User: What is the target?

Advisor: It is a PadR family transcriptional regulator from Nitrososphaerota, possibly just one domain of the protein. The site is mostly helical, with some loops, and mixes hydrophobic and polar side chains. All structures and outcomes here come from computation, not from experiment.

User: The target sequence is: MSESAINAPKGLLRLIILDTASKNPVSGAEISKHIKLISNSMWIPSPGSIYPILNNLQKSECLTEIYSTDSNQKKYGATSKGKSILAIEKEKLEKDWISNIYYIKIMSELLNITQDELLKIIKLHLQK

The starting design, a 63-residue minibinder, is: GYSPRERRRLRRNARFFLRLTKRAQRIARRAAAAGDEPRRQLAEFLRDAAFGRFVYNRFKLTQ

In silico complex, binder last:
Amino acid sequence: MSESAINAPKGLLRLIILDTASKNPVSGAEISKHIKLISNSMWIPSPGSIYPILNNLQKSECLTEIYSTDSNQKKYGATSKGKSILAIEKEKLEKDWISNIYYIKIMSELLNITQDELLKIIKLHLQK
Amino acid sequence: GYSPRERRRLRRNARFFLRLTKRAQRIARRAAAAGDEPRRQLAEFLRDAAFGRFVYNRFKLTQ
């Protein structure tokens, strides 16, 4: 029996981690709490999801550990490299949704609406 | 930060993507009950993609 839970894309978790860390030092627990809030509790990332991403971003020099003697939780801040990569990733995310023909085809078939009607709805909601 | 016009757009988009997430989940559940595995997989794919966009629009509103 599979009760399939909603799975947000792993790329989105990575982006939110990096973006949040670019503004203030952040711990894994704070990231989970933030995502719980903005997702209406529909998505509560576990340490098993968060820590591999933090480690990868640290190894790639996009994050650095911010030392604190007042906390038993590590905090991370974005480096200059991390902020540059974040800018690129944000632009890519914005473009990929509209230009991804597979999403348009899937939505049309599953929602029983024409592709033209769907494109109008998407353009209205996703235009800059 | 975002202008008032842009924040209105972000809220509208978040509502749209949340509704799409829920509709895709209903389609996936019906497909699972009918044993239609290809349709279930497509619906879950759409559900997860729409959910990502919902969360991202909400995330931008906290900026």

Call the best design so far the parent. Suppose someone swaps F to A at position 51, in the binder's second helix. Is that a predicted upgrade for binding?

Advisor: No, a large predicted downgrade. Binder F51 packs against target I6, A8, M42 and W43, whereas the variant cannot be placed with confidence. A methyl group probably leaves that hydrophobic cluster unfilled. The parent stays.

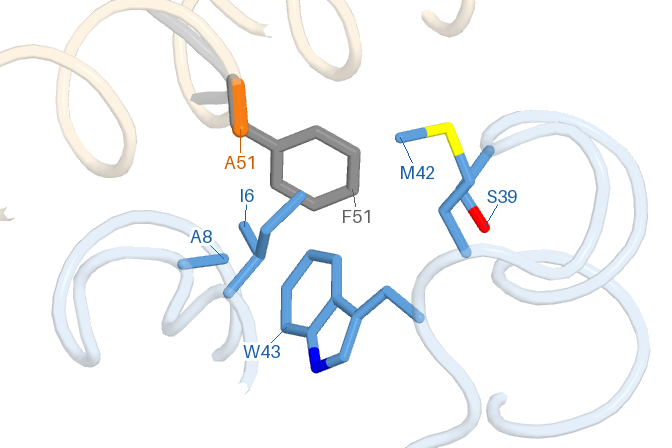
F to A at position 51, overlaid on the parent's pose near target I6, M42 and W43, with the old side chain gray, the new one orange and target residues blue. These views use one predicted model apiece and draw its polar contacts as dashes; the text goes by what most predictions agree on, which may be fewer bonds.

User: Is R to S at position 53, in the second helix, bad news for predicted binding?

Advisor: No, the prediction is good news, and this variant becomes the parent. Arginine hydrogen-bonds to the backbone of target L93 and lies against W97. Serine instead hydrogen-bonds to target H125, while binder Y56 loses touch with target L93. A small polar group may fit more easily here, though the contacts alone don't explain the gain.

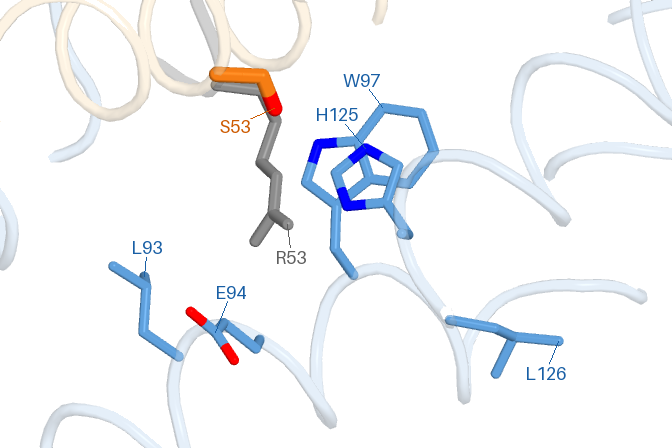
R to S at position 53, with target L93, W97 and H125.

User: Categorise F to K at position 59, late in the second helix: predicted to enhance affinity, reduce it or be neutral?

Advisor: Strongly affinity-reducing in the prediction, so it is dropped. Binder F59 rests on target I16, D19, H34 and I38, and with lysine no reliable pose emerges. Despite the nearby aspartate, a thin, charged chain is probably a poor substitute for a broad ring.

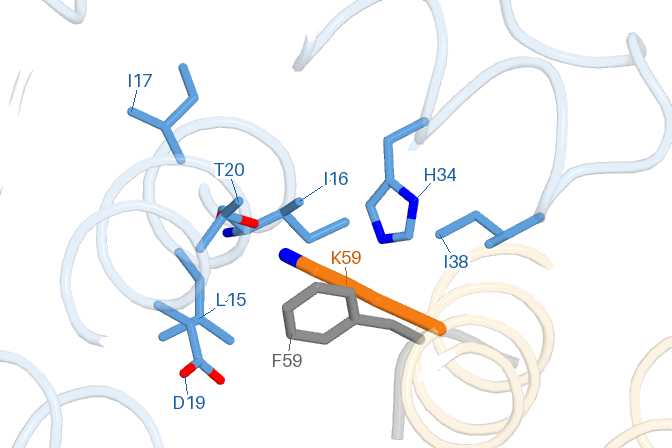
F to K at position 59, overlaid on the parent's pose near target I16, D19, H34 and I38.

User: Would R to H at position 39 with F to A at position 54, both in the second helix, be a predicted upgrade?

Advisor: No, a large predicted downgrade, and neither is kept. Binder R39 packs against target L110 and hydrogen-bonds to its backbone, while binder F54 sits on target S39. The variant's placement is uncertain. Both replacements are shorter and may fall out of reach, but their effects cannot be separated.

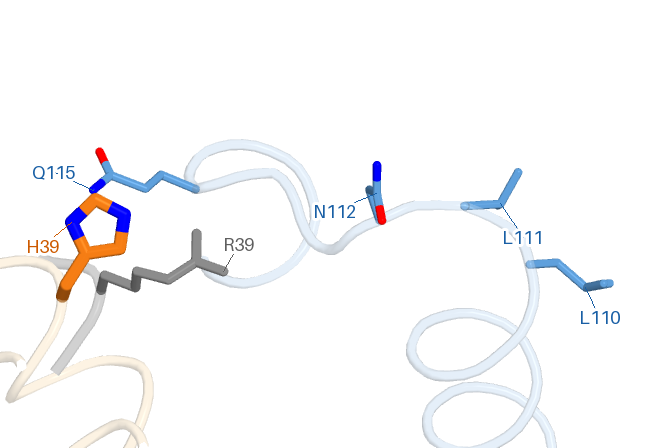
R to H at position 39, with target L110 and L111.

User: Is F to D at position 17, in the first helix, bad news for modelled binding?

Advisor: Yes, the model makes it bad news, so the parent stands. Binder F17 now packs against target L124, but aspartate only grazes target H125. Binder Y56 regains target L93, which apparently cannot make up for trading a hydrophobic ring for a short, charged group.

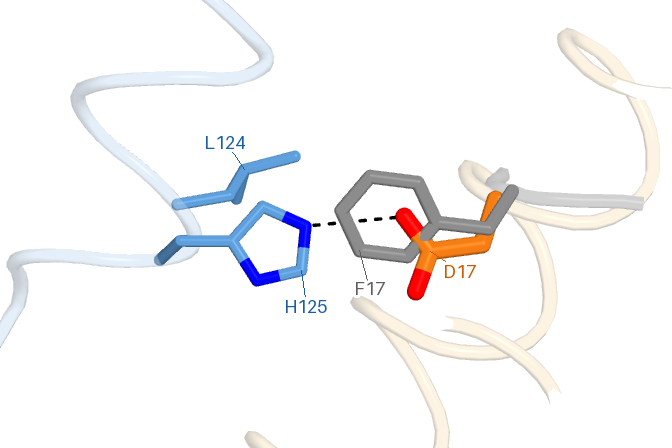
F to D at position 17, with target L124 and H125.

User: How would you categorise the predicted effect of I to M at position 27, in the first helix, with T to A at position 62, in the second?

Advisor: Strongly affinity-reducing, as predicted, and both are discarded. Binder I27 leans on target L111, whereas methionine finds no lasting partner. Binder T62 packs against target H34, whereas alanine only brushes H34 and I38. Binder R58 gains a hydrogen bond to the backbone of target L37, but the lost packing at either position may outweigh it.

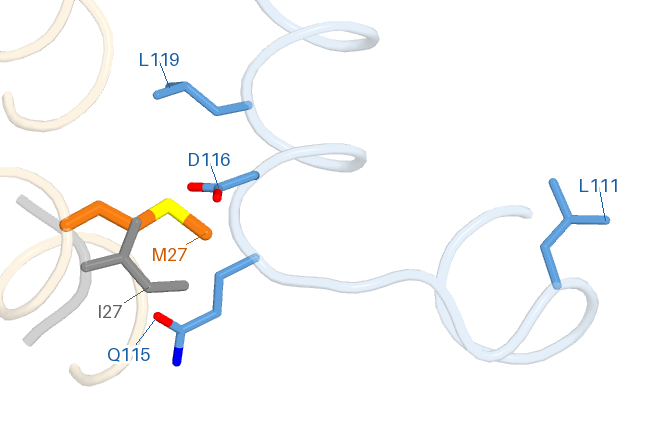
I to M at position 27, with target L111 and Q115.

User: Suppose the second helix takes G to H at position 52 and F to W at position 59. Is that an upgrade in the predictions?

Advisor: Yes, a predicted upgrade, giving a new parent. Glycine hardly reaches target P9 and L12, while histidine packs against both. Tryptophan keeps target I16 and D19, trades H34 and I38 for L15 and K90, and hydrogen-bonds to D19, as its ring NH allows and phenylalanine cannot.

The pose also shifts. Binder N13 meets target I121, and binder F16 meets target Q115 and E117. Binder I27 and R39 lose their packing on target L111 and L110, and binder R29 loses its salt bridge to target E3. Neither mutation can take sole credit.

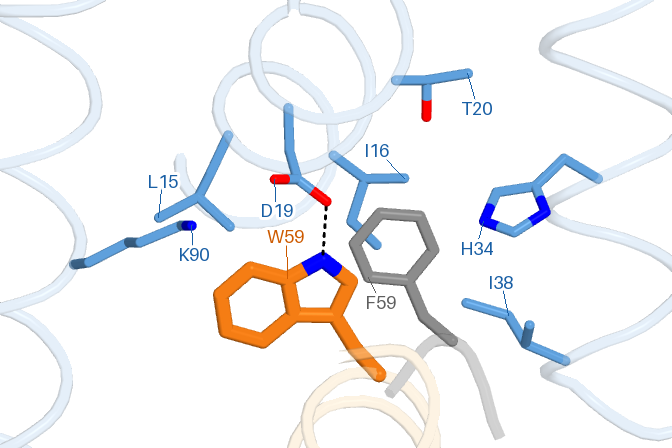
F to W at position 59, with target L15, I16, D19 and K90.

User: Is F to S at position 51 bad news for expected binding?

Advisor: Yes, it is expected to be very bad news, and the parent stays. The ring packs against target I6, M42 and W43, while serine holds no stable contact. Binder F54 picks up target M42, but binder D48 loses target N7 and binder F16 loses target Q115. As with alanine, a small side chain seems unable to fill the space.

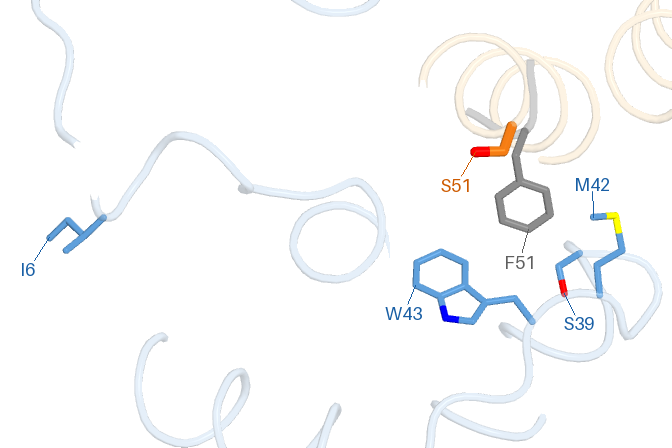
F to S at position 51, with target I6, M42 and W43.

User: Categorise the predicted effect of A to R at position 50 with F to Y at position 51, neighbours in the second helix.

Advisor: Strongly affinity-reducing by prediction, so neither carries forward. In the parent, binder A50 just touches target I104 and binder F51 sits against target I6, M42 and W43. The variant has no dependable pose. Arginine may be too bulky, or tyrosine's hydroxyl may be unwelcome in the cluster, and this pair cannot tell us which.

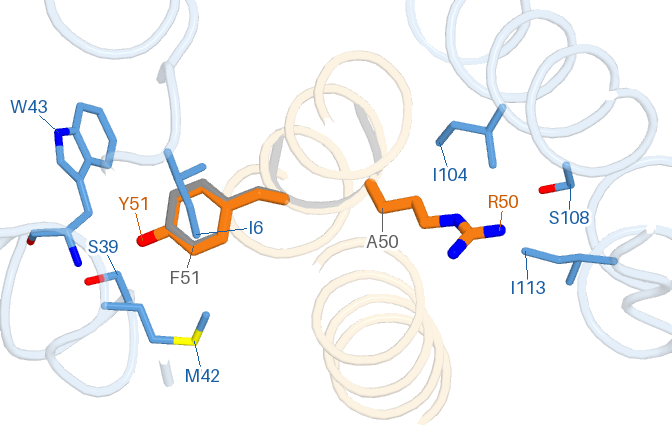
A to R at position 50 and F to Y at position 51, overlaid on the parent's pose near target I6, M42, W43 and I104.

User: Would N to V at position 57 with R to K at position 58, in the second helix, be a predicted upgrade?

Advisor: Yes, a predicted upgrade, and both enter the parent. Asparagine only skims target W97, whereas valine packs against it, a natural match for an aromatic face. Lysine keeps arginine's packing on target I38 and its hydrogen bonds to the I38 backbone and N40, losing the one to the L37 backbone. Binder F51 and V55 also reach target P9, and binder S53 hydrogen-bonds to target W97. Neither mutation is tested alone.

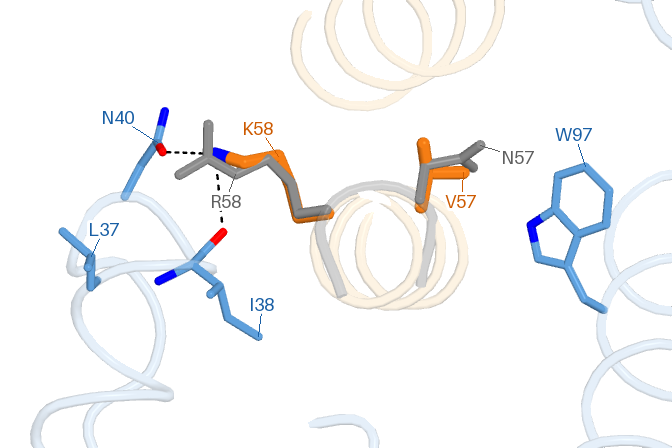
N to V at position 57 and R to K at position 58, with target I38, N40 and W97.

User: Is F to Y at position 17 with R to Q at position 29, both in the first helix, bad news for predicted binding?

Advisor: Yes, the prediction is bad news, and both are dropped. Binder F17 now contacts target I101, I104 and I121, and tyrosine loses I101. Glutamine gives up arginine's packing on target E3. Binder F51 and V55 also leave target P9, and binder Y56 leaves target L12. A hydroxyl may sit poorly among isoleucines, but either mutation could be responsible.

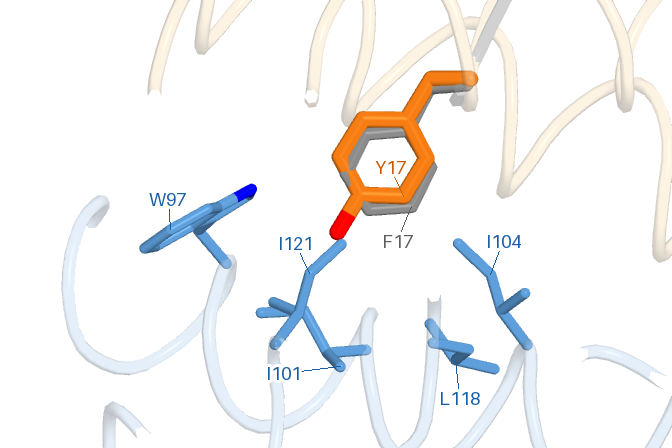
F to Y at position 17, with target I101, I104 and I121.

User: Which predicted category fits F to N at position 17?

Advisor: The prediction is strongly affinity-reducing, leaving the parent unchanged. Phenylalanine's packing on target I101, I104 and I121 gives way to a complex too uncertain to interpret. Asparagine is uncharged, so together with aspartate it suggests that the problem is losing the hydrophobic ring, not merely adding charge.

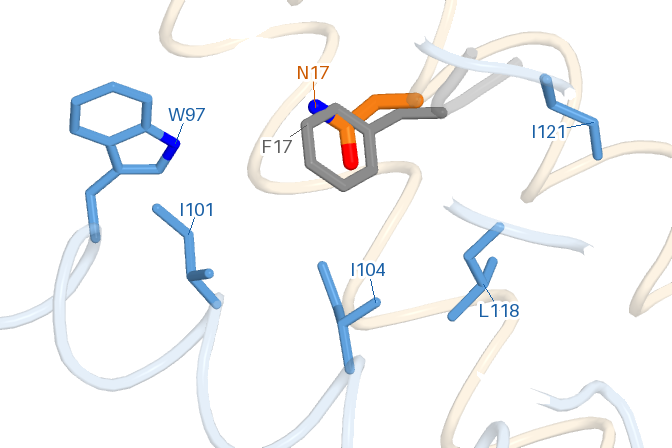
F to N at position 17, with target I101, I104 and I121.

User: Suppose we swap E to L at position 37 and K to F at position 58, in the second helix. Is that a modelled upgrade?

Advisor: No, a large modelled downgrade, so neither stays. Binder position 37 has no consistent target contact either way. Phenylalanine at 58 still packs against target I38 but cannot make lysine's hydrogen bonds to the I38 backbone and N40. Binder D48 and S53 also lose hydrogen bonds to target N7 and W97, and binder F51 leaves target P9. The missing donor is a plausible cause, though it is not isolated.

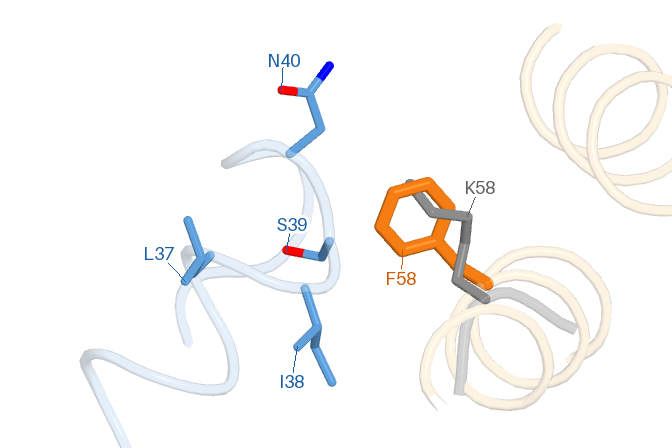
K to F at position 58, with target I38 and N40.

User: Is N to E at position 13, in the first helix, bad news for computed binding?

Advisor: No, the computed news is good, and this becomes the parent. Glutamate keeps asparagine's packing on target I121 and adds a hydrogen bond to target H125, probably helped by its longer reach. Binder S53 gains packing on target W97, although binder F54 leaves target N40 and binder F51 and V55 leave target P9.

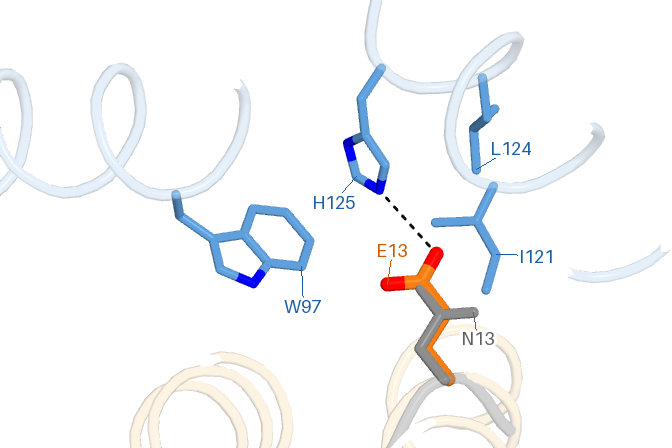
N to E at position 13, with target I121 and H125.

User: Categorise the predicted effect of A to S at position 50 with K to H at position 58.

Advisor: Predicted to be strongly affinity-reducing, so the parent holds. Serine, like alanine, scarcely meets target I104. Histidine keeps the packing and backbone hydrogen bond at target I38 but loses the bond to N40. Binder Y56 loses target L12, while binder L42, F51 and F54 gain target M107, S39 and N40, respectively. Both rings tried at 58 miss the N40 bond, hinting that a long, flexible donor matters, but each comes with a second mutation.

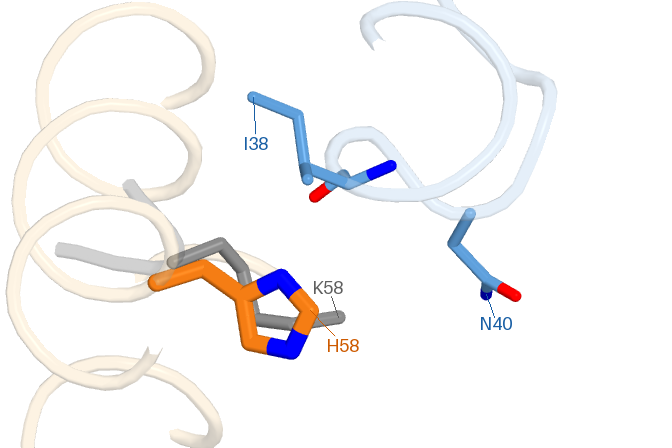
K to H at position 58, with target I38 and N40.

User: Would R to Y at position 19, in the first helix, be a predicted upgrade?

Advisor: No, the prediction is more of a wash, and the parent keeps arginine. Its salt bridge to target E117 is exchanged for tyrosine packing on target Q115. Binder F51 and V55 regain target P9, while binder S53 loses packing on target W97. The gains and losses seem to cancel.

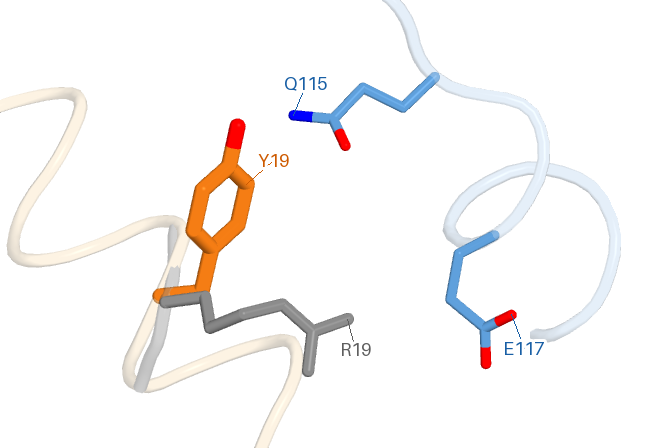
R to Y at position 19, with target Q115 and E117.

User: Is R to N at position 12, in the first helix, bad news for predicted binding?

Advisor: Yes, it is predicted bad news, so arginine stays. Both side chains make only marginal contact with target E117, so the contacts don't explain it. Losing attraction to that glutamate is one possibility, and asparagine's weaker tendency to form a helix is another.

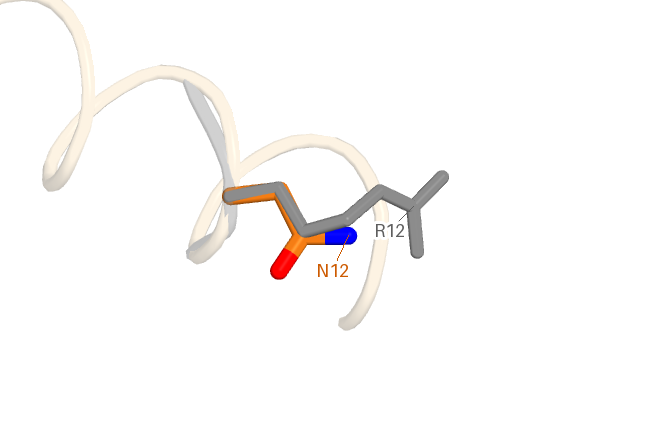
R to N at position 12, with no target residue close enough to be drawn.

User: Which design is best overall?

Advisor: The current parent, carrying E13, H52, S53, V57, K58 and W59. It has a confidently modelled interface and is predicted to bind far better than the start. Its sequence is: GYSPRERRRLRREARFFLRLTKRAQRIARRAAAAGDEPRRQLAEFLRDAAFHSFVYVKWKLTQ

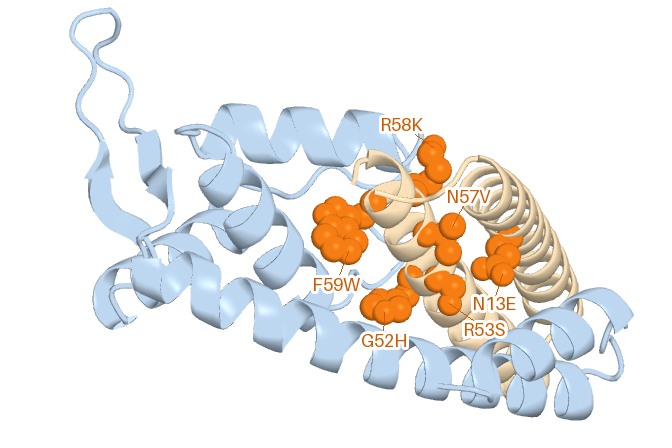
The whole final complex, with the target pale blue, the binder pale orange and side chains that differ from the start as orange spheres.

User: What does this target want from a binder?

Advisor: The predictions favor aromatic anchors at three binder positions: F51 against target I6, M42 and W43, F17 against target I104 and I121, and a ring at 59. There, tryptophan covers target L15 and I16 and hydrogen-bonds to D19.

Around these, they favor a small polar binder residue at 53 beside target W97, and glutamate at 13 reaching target H125. With less certainty, because the mutations come in pairs, they favor binder H52 by target P9, binder V57 on target W97, and a long donor at 58, such as lysine, for target N40 and the I38 backbone. Binder position 19 accepts arginine or tyrosine, while position 12 prefers arginine to asparagine.

The predictions argue against small or polar replacements at binder positions 17 and 51, against lysine at 59 and, more tentatively, against rings at 58.